Side chain changes in a minibinder against a Potamoivirus chaperonin

The surface covered on this Potamoivirus chaperonin had two parts: a group of strands with their connecting loops, and the end of a helix running into the C-terminal tail of the sequence shown. A 94-residue minibinder lay across both, mainly using its first two helices. Nothing was measured, and all structures and outcomes here are computed predictions.

Target sequence: MLTEQSVIDQITVLEDGQIQVRRANKVLRDGVVIAKEYHRHVVFPGADLSKEDARVQLVGQVLHTPEVVAVYEVAMAPVEKTK

Starting binder: GPKANFEFFLKNLEAFKILYEGAGDGISKKEKKEIKAALEALIKRLEEILEALKESGKFPKEVKKAEEILKELKKLRKEGVTAETMIEVIKEFV

A model of the two together, with the target as the first chain:
């Protein structure tokens, strides 16, 4: 019997506060994994956490403090033009 | 300032490398599209930073490095980027 599982198997936090999330999508045959692929996405400081996995939400709630968010947003702001 | 923007840009390149390192044949069609979009965004951001670095007149070393990176990123765009080729370029500079 073929079944499918999708789990987040890796969460990586970088110095700037970004959270790199890896999802493993598995196909099982009679309980044995026969195929696996990954998908990756990034949760940046200040991003909406409400639709993330509960563990990703917990990490984001702890690490994405107003200070971390502010530093990240300044670093990513459009570069000002000179006159 | 533009020097700080460039330093953070280099950290973004390293973050991209970390994200996809070891992916091998695990890169999906969706991720291939995301990598191509990421390359476009990196080129656009670096062009903006490079313009500001040049206008300041104070950062010739950073201008040179940014120009070299931009050249390699545009080459990847023309030739068709993969996670592996992007990581190879990033390793030259970060």
């Amino acid at each position: 019997m073929l079944t499918e599982q999708s789990v987040i198997d890796q969460i990586t936090v970088l110095e700037d506060g970004q959270i790199q999330v890896r999802r493993a999508n598995k196909v099982l045959r009679d309980g044995v994994v026969i195929a696996k692929e990954y998908h990756r996405h990034v949760v940046f400081p200040g991003a909406d956490l409400s639709k993330e996995d509960a563990r990703v939400q917990l990490v984001g709630q702890v690490l994405h403090t107003p200070e971390v968010v502010a530093v990240y947003e300044v670093a990513m702001a459009p570069v000002e033009k000179t006159k | 300032g533009p020097k700080a923007n460039f330093e953070f840009f280099l950290k973004n390149l390293e973050a991209f490398k970390i994200l996809y390192e070891g992916a091998g044949d695990g890169i999906s069609k969706k991720e291939k599209k995301e990598i191509k979009a990421a390359l476009e965004a990196l080129i656009k951001r670096l062009e903006e930073i490079l313009e500001a670095l040049k206008e300041s007149g104070k950062f010739p070393k950073e201008v040179k490095k940014a120009e070299e990176i931009l050249k390699e990123l545009k080459k990847l765009r023309k030739e068709g980027v993969t996670a592996e080729t992007m990581i190879e370029v990033i390793k030259e500079f970060v």

Each step made one or more substitutions in the binder and was compared with the baseline, meaning the best design up to that point. Unless a variant is described as kept, its substitutions were dropped.

1. With N5->R, A15->P, R45->F and E55->T together, predicted affinity was far lower. The variant had no reliable placement on the target. Phenylalanine could not make R45's hydrogen bonds to the backbone of target A75 and A77, and proline may have distorted helix 1 where A15 bonded to target Q20. No single substitution could be blamed.

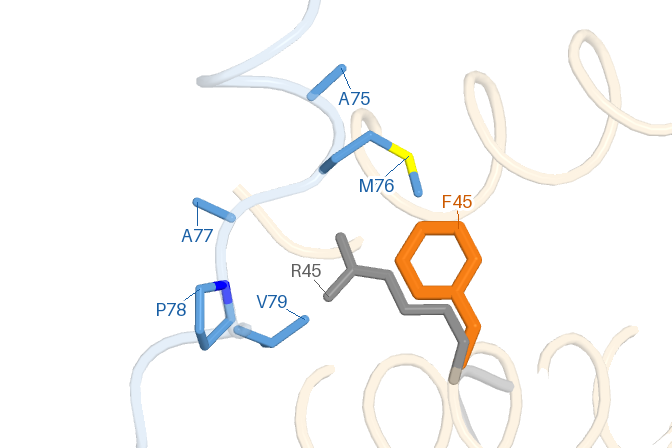
R45->F near target A75 to V79, with the variant laid onto the earlier design's pose, the old side chain gray, the new one orange and target residues blue. Here and below, any dashes link polar atoms that lie close in one sampled model; only those that persist from model to model count as bonds in the text.

2. Y20->V, K30->R, E31->D and E48->A made the modelled interaction much weaker, and the binding position became uncertain. In the baseline, Y20 and E31 had engaged target R40, K30 and E31 had rested against target H39, and E48 had held target V79. Shortening three of these side chains at once may have loosened both parts of the site.

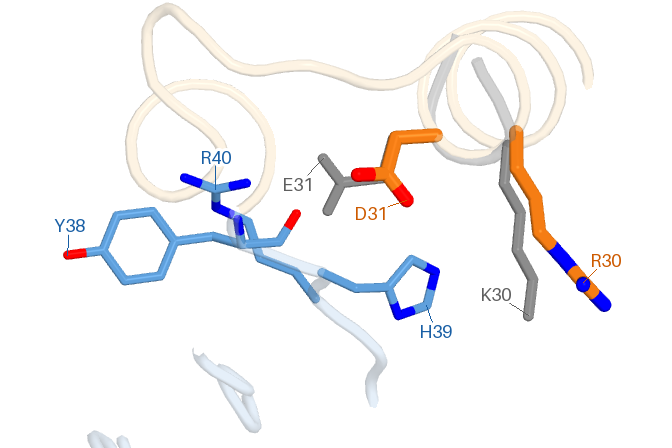
E31->D and K30->R near target Y38, H39 and R40, with the variant laid onto the earlier design's pose.

3. E48->V alone was predicted to bind worse. The glutamate, in helix 2, had both packed against target V79 and hydrogen bonded to its backbone. Valine is shorter and has no polar tip, which probably explains why the variant had no dependable docking position.

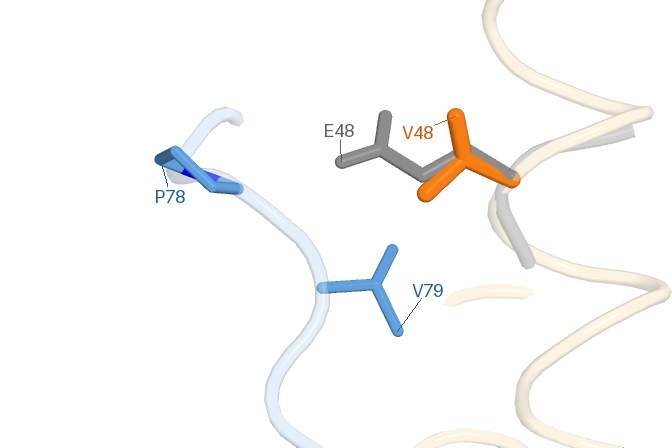
E48->V beside target P78 and V79.

4. Combining I27->L, K30->D, E55->K and F59->A gave a far lower predicted affinity. The complex could not be modelled with confidence. Of the original residues, only K30 had made a substantial contact, with target H39, while I27 just grazed target R40. Losing the bulk of F59 might have unsettled the binder's own fold, but the cause was unresolved.

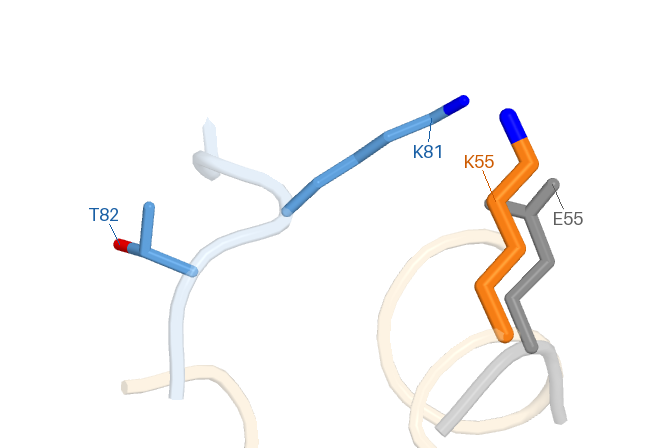
E55->K near target K81 and T82.

5. Taken by itself, E55->K weakened the modelled interaction. The glutamate had no consistent partner and the lysine only brushed target T82, so contacts explained little. One possibility is that a positive charge was unwelcome near a target tail carrying K81 and K83.

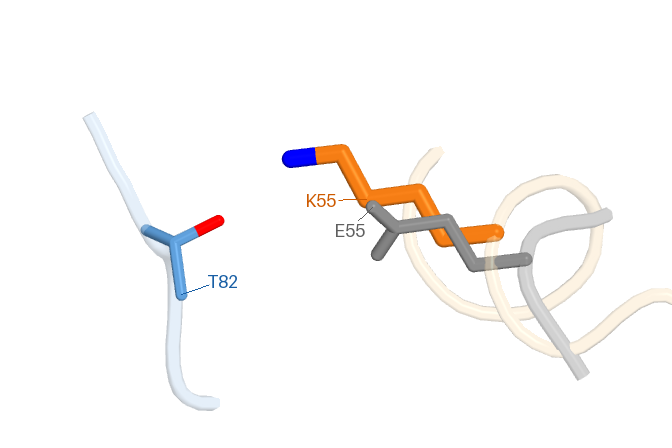
E55->K next to target T82.

6. After F8->R, the design was predicted to bind much worse. The phenylalanine in helix 1 had nestled against target D16, Y72, A75 and M76, and with arginine no convincing complex emerged. Despite the nearby aspartate, this mostly nonpolar patch apparently suited a ring better than a flexible, charged chain.

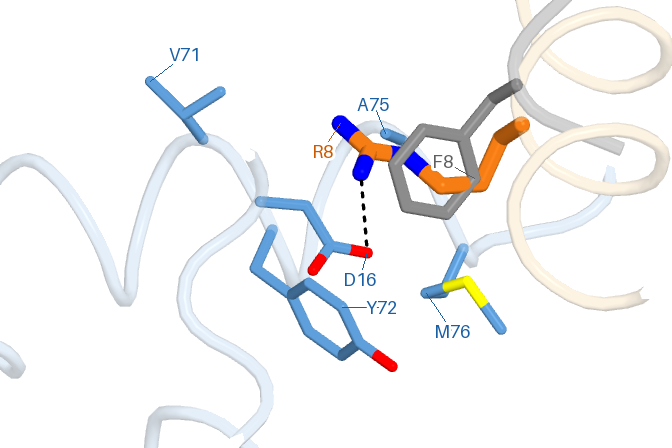
F8->R among target D16, V71, Y72, A75 and M76.

7. Predicted affinity fell sharply with R45->L. The arginine in helix 2 had hydrogen bonded to the backbone of target A75 and A77, and without it the binder's placement was unreliable. Helix ends expose backbone carbonyls that arginine can cap. Neither leucine nor the phenylalanine of step 1 can do that, a likely reason for the loss.

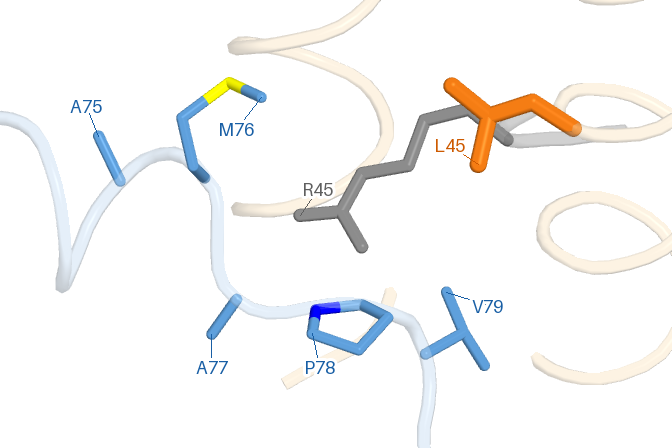
R45->L alongside target A75, M76, A77, P78 and V79.

8. N5->H made the modelled interaction much stronger. Asparagine had touched only target V79, whereas histidine packed against both A75 and V79 and hydrogen bonded to the A75 backbone. Elsewhere, binder A52 met target V79, and binder G26 gained a backbone hydrogen bond with target R40. The ring seems to have seated helix 1 more snugly. H5 was kept in the new baseline.

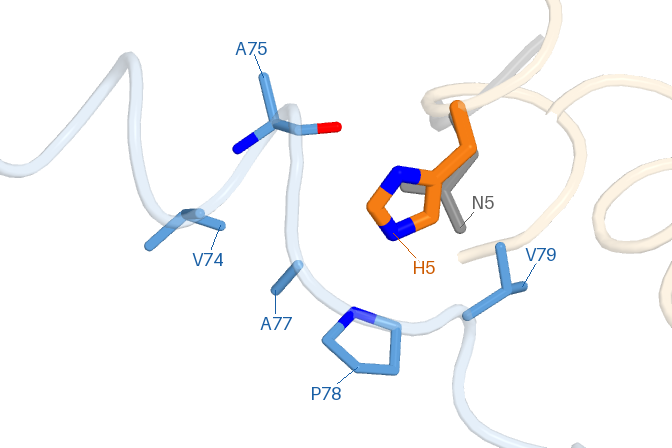
N5->H beside target V74, A75, A77, P78 and V79.

9. With N12->Q, predicted affinity was higher. The asparagine in helix 1 had made only glancing contact with target D16 and M76, while glutamine formed hydrogen bonds with target D16 and Q18. One extra methylene probably brought the amide within reach. Q12 was kept alongside H5.

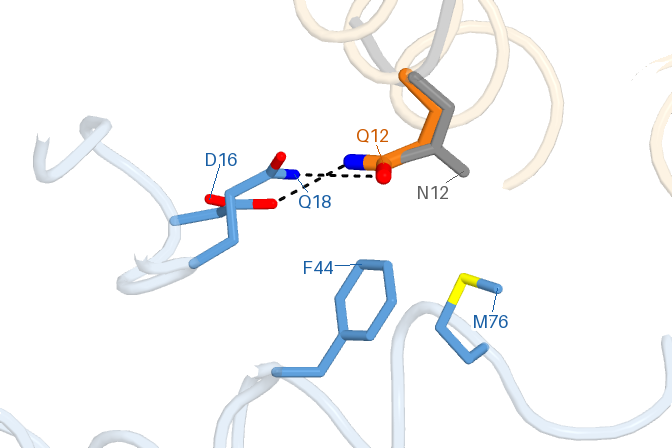
N12->Q near target D16, Q18, F44 and M76.

10. The E34->Y variant was predicted to bind worse. Glutamate in helix 2 had packed against target H39 and hydrogen bonded to it. Tyrosine did neither and only skimmed target V42, so the larger side chain appeared to give up a polar contact for almost nothing.

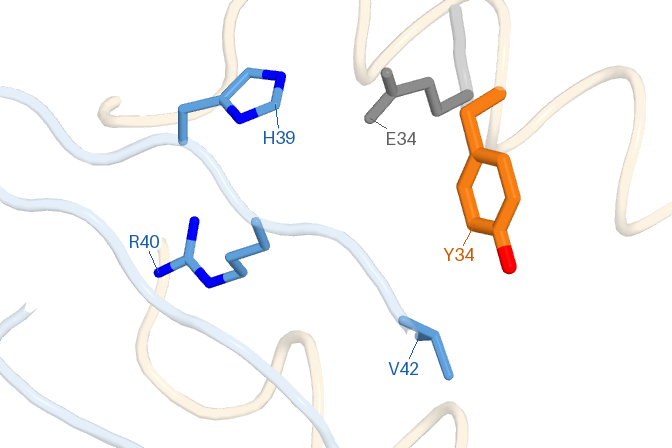
E34->Y near target H39, R40 and V42.

11. E34->D left predicted affinity about the same. The shorter acid also lost its hold on target H39, keeping only faint contact with it and R40. This time, however, binder K30 picked up a hydrogen bond to H39, which may have compensated. The baseline retained E34.

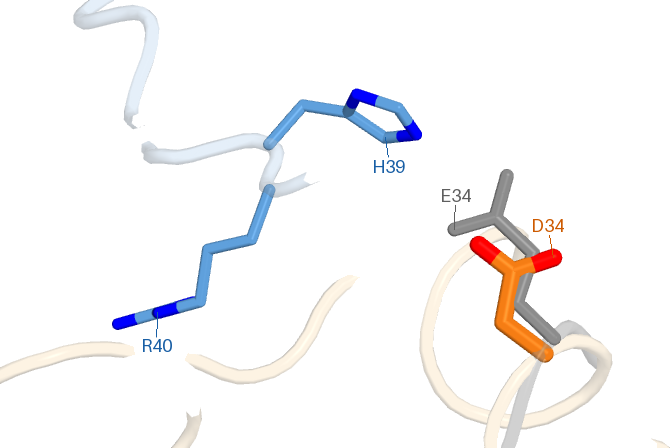
E34->D beside target H39 and R40.

12. Following G26->E, the modelled interaction was essentially unchanged. This loop glycine had lightly touched target Y38 and R40, and the glutamate packed against Y38. Meanwhile the salt bridge from binder E51 to target K81 disappeared, so gain and loss may have cancelled. G26 stayed.

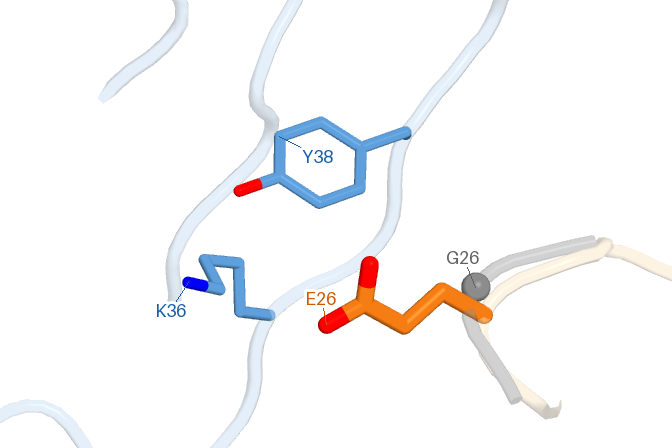
G26->E near target K36 and Y38.

13. A15->S, L19->W, I49->V and E55->K together were predicted to bind far worse. Serine added contacts with target D16 and Q18, but binder Q12 lost its hydrogen bonds to those same residues. Tryptophan still covered target R40 and V42, yet lacked leucine's packing on Q20 and backbone bond with R40. Binder Y20 also came off R40, and position 55 left target K81, where the baseline glutamate had by now settled. Crowding along helix 1 was plausible, though not isolated.

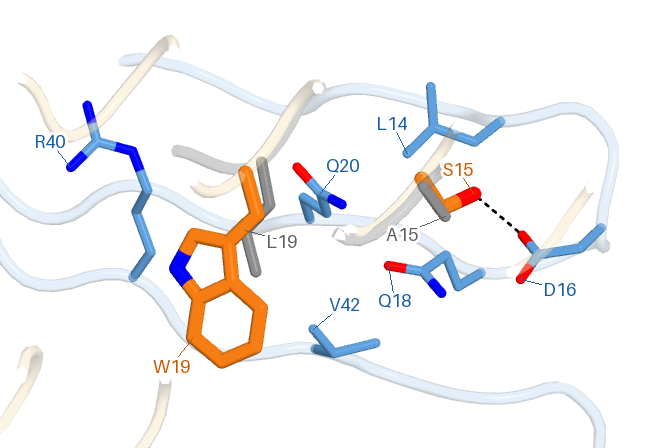
L19->W and A15->S against target L14, D16, Q18, Q20, R40 and V42.

14. The set I18->N, E31->D, E51->W and A52->M greatly weakened the modelled interaction. Asparagine traded nonpolar packing on target L14 for a hydrogen bond to target Q20. Aspartate kept the bonds to target R40 but no longer packed against it or H39, and binder K30 and E34 lost contacts with H39 too. Tryptophan replaced the salt bridge to target K81 with packing on V79 and K81. Methionine stayed on V79, while binder H5 came off it. Any of these could have contributed.

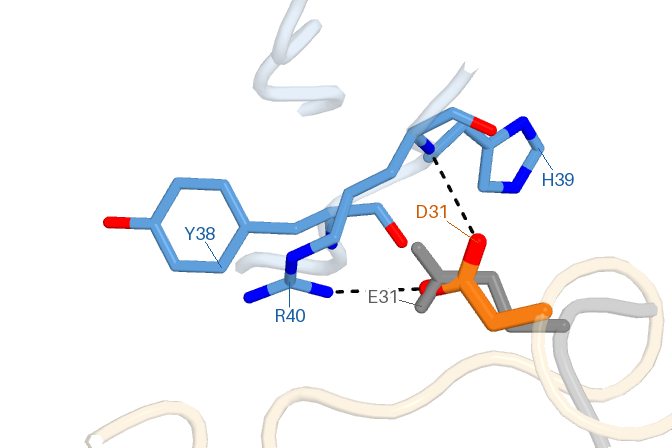
E31->D beside target Y38, H39 and R40.

15. H5->Y made no appreciable difference to predicted affinity. Tyrosine still packed against target A75 and V79, although the hydrogen bond to A75 and binder A52's contact with V79 were gone. This suggested that ring packing mattered more in step 8 than the hydrogen bond did. Histidine remained in the baseline.

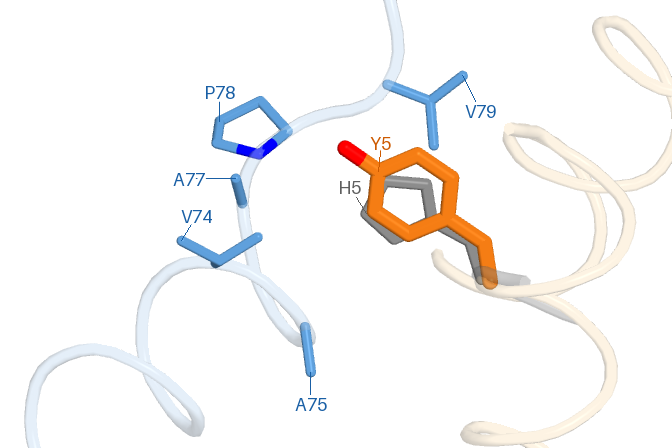
H5->Y beside target V74, A75, A77, P78 and V79.

16. With K30->Q, the design was predicted to bind about as well as before. Glutamine gave up the lysine's packing against target H39, and binder E34 stopped packing there as well. Those contacts therefore looked dispensable, at least with this neutral replacement. K30 was left in place.

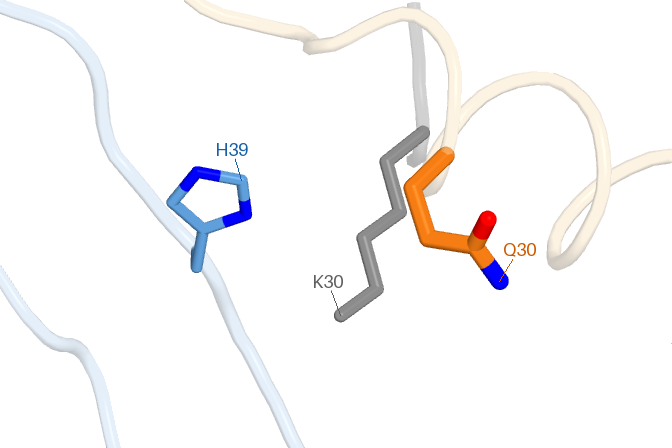
K30->Q near target H39.

17. E7->D, G22->D, I27->V and E55->V together raised predicted affinity. The clearest new contacts came from D22 in the binder loop, which formed salt bridges with target R22 and R40 where glycine had no regular partner. V55 preserved packing on target K81, and binder E51 added some. Position 7 stayed clear of the target and position 27 remained marginal. The salt bridges were a reasonable explanation, but D22 was never tested alone. All four were kept.

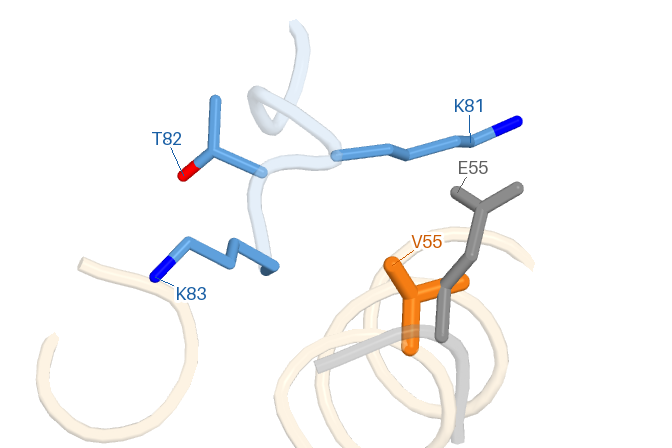
E55->V beside target K81, T82 and K83.

18. A23->L gave a weaker modelled interaction. Alanine had just touched target R40, and leucine found no lasting contact. The neighbouring binder D22 exchanged its salt bridge with R40 for a backbone hydrogen bond, suggesting that the extra bulk shifted the loop.

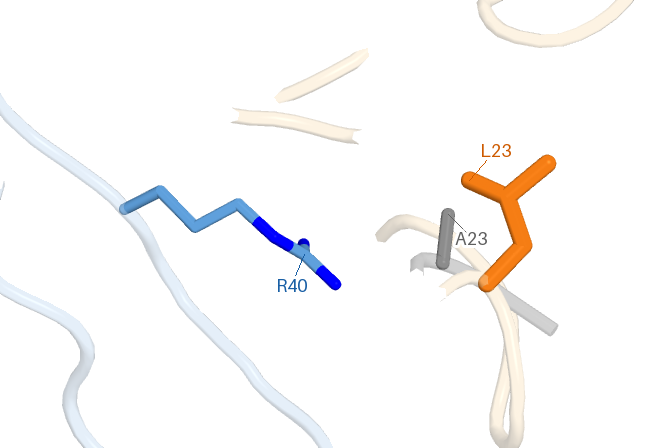
A23->L near target R40.

The best design overall came from step 17 and was predicted to bind far better than the start. It carried N5->H, E7->D, N12->Q, G22->D, I27->V and E55->V. In its confidently modelled interface, binder K11 formed a salt bridge with target E15. The Q12 hydrogen bonds of step 9 were not among the main contacts, so their lasting role was uncertain.

Final binder: GPKAHFDFFLKQLEAFKILYEDAGDGVSKKEKKEIKAALEALIKRLEEILEALKVSGKFPKEVKKAEEILKELKKLRKEGVTAETMIEVIKEFV

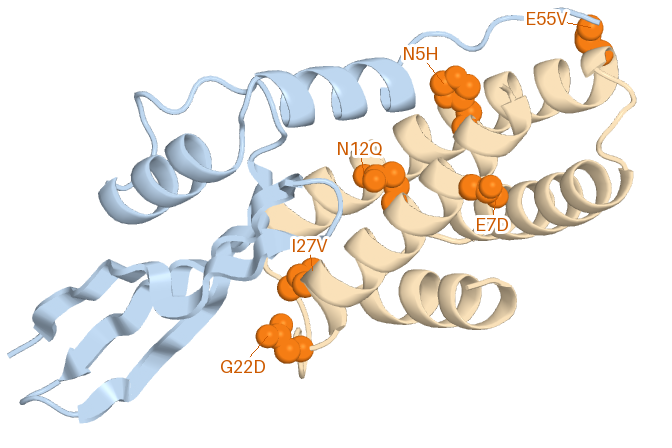
The whole final complex, with the target pale blue, the binder pale orange and side chains that differ from the start as orange spheres.

At the target's helix end and tail, the predictions favored a phenylalanine at binder position 8 against Y72, A75 and M76, and a histidine or tyrosine ring at 5 against A75 and V79. They also favored long polar side chains that reach the target backbone, namely arginine at 45 and glutamate at 48.

On the strands, target R40 was the hub. The best model surrounded it with acids at binder positions 22 and 31 and packing from binder L19 and Y20, while binder I18 covered target L14, though none of these was tested singly. Glutamine was preferred to asparagine at binder position 12, and either acid served at 34. Positions 26 and 30 tolerated glutamate and glutamine respectively.

The predictions argued against arginine at binder position 8, nonpolar replacements at 45 or 48, bulky residues at 23 or 34, and lysine at 55 near the target's basic tail.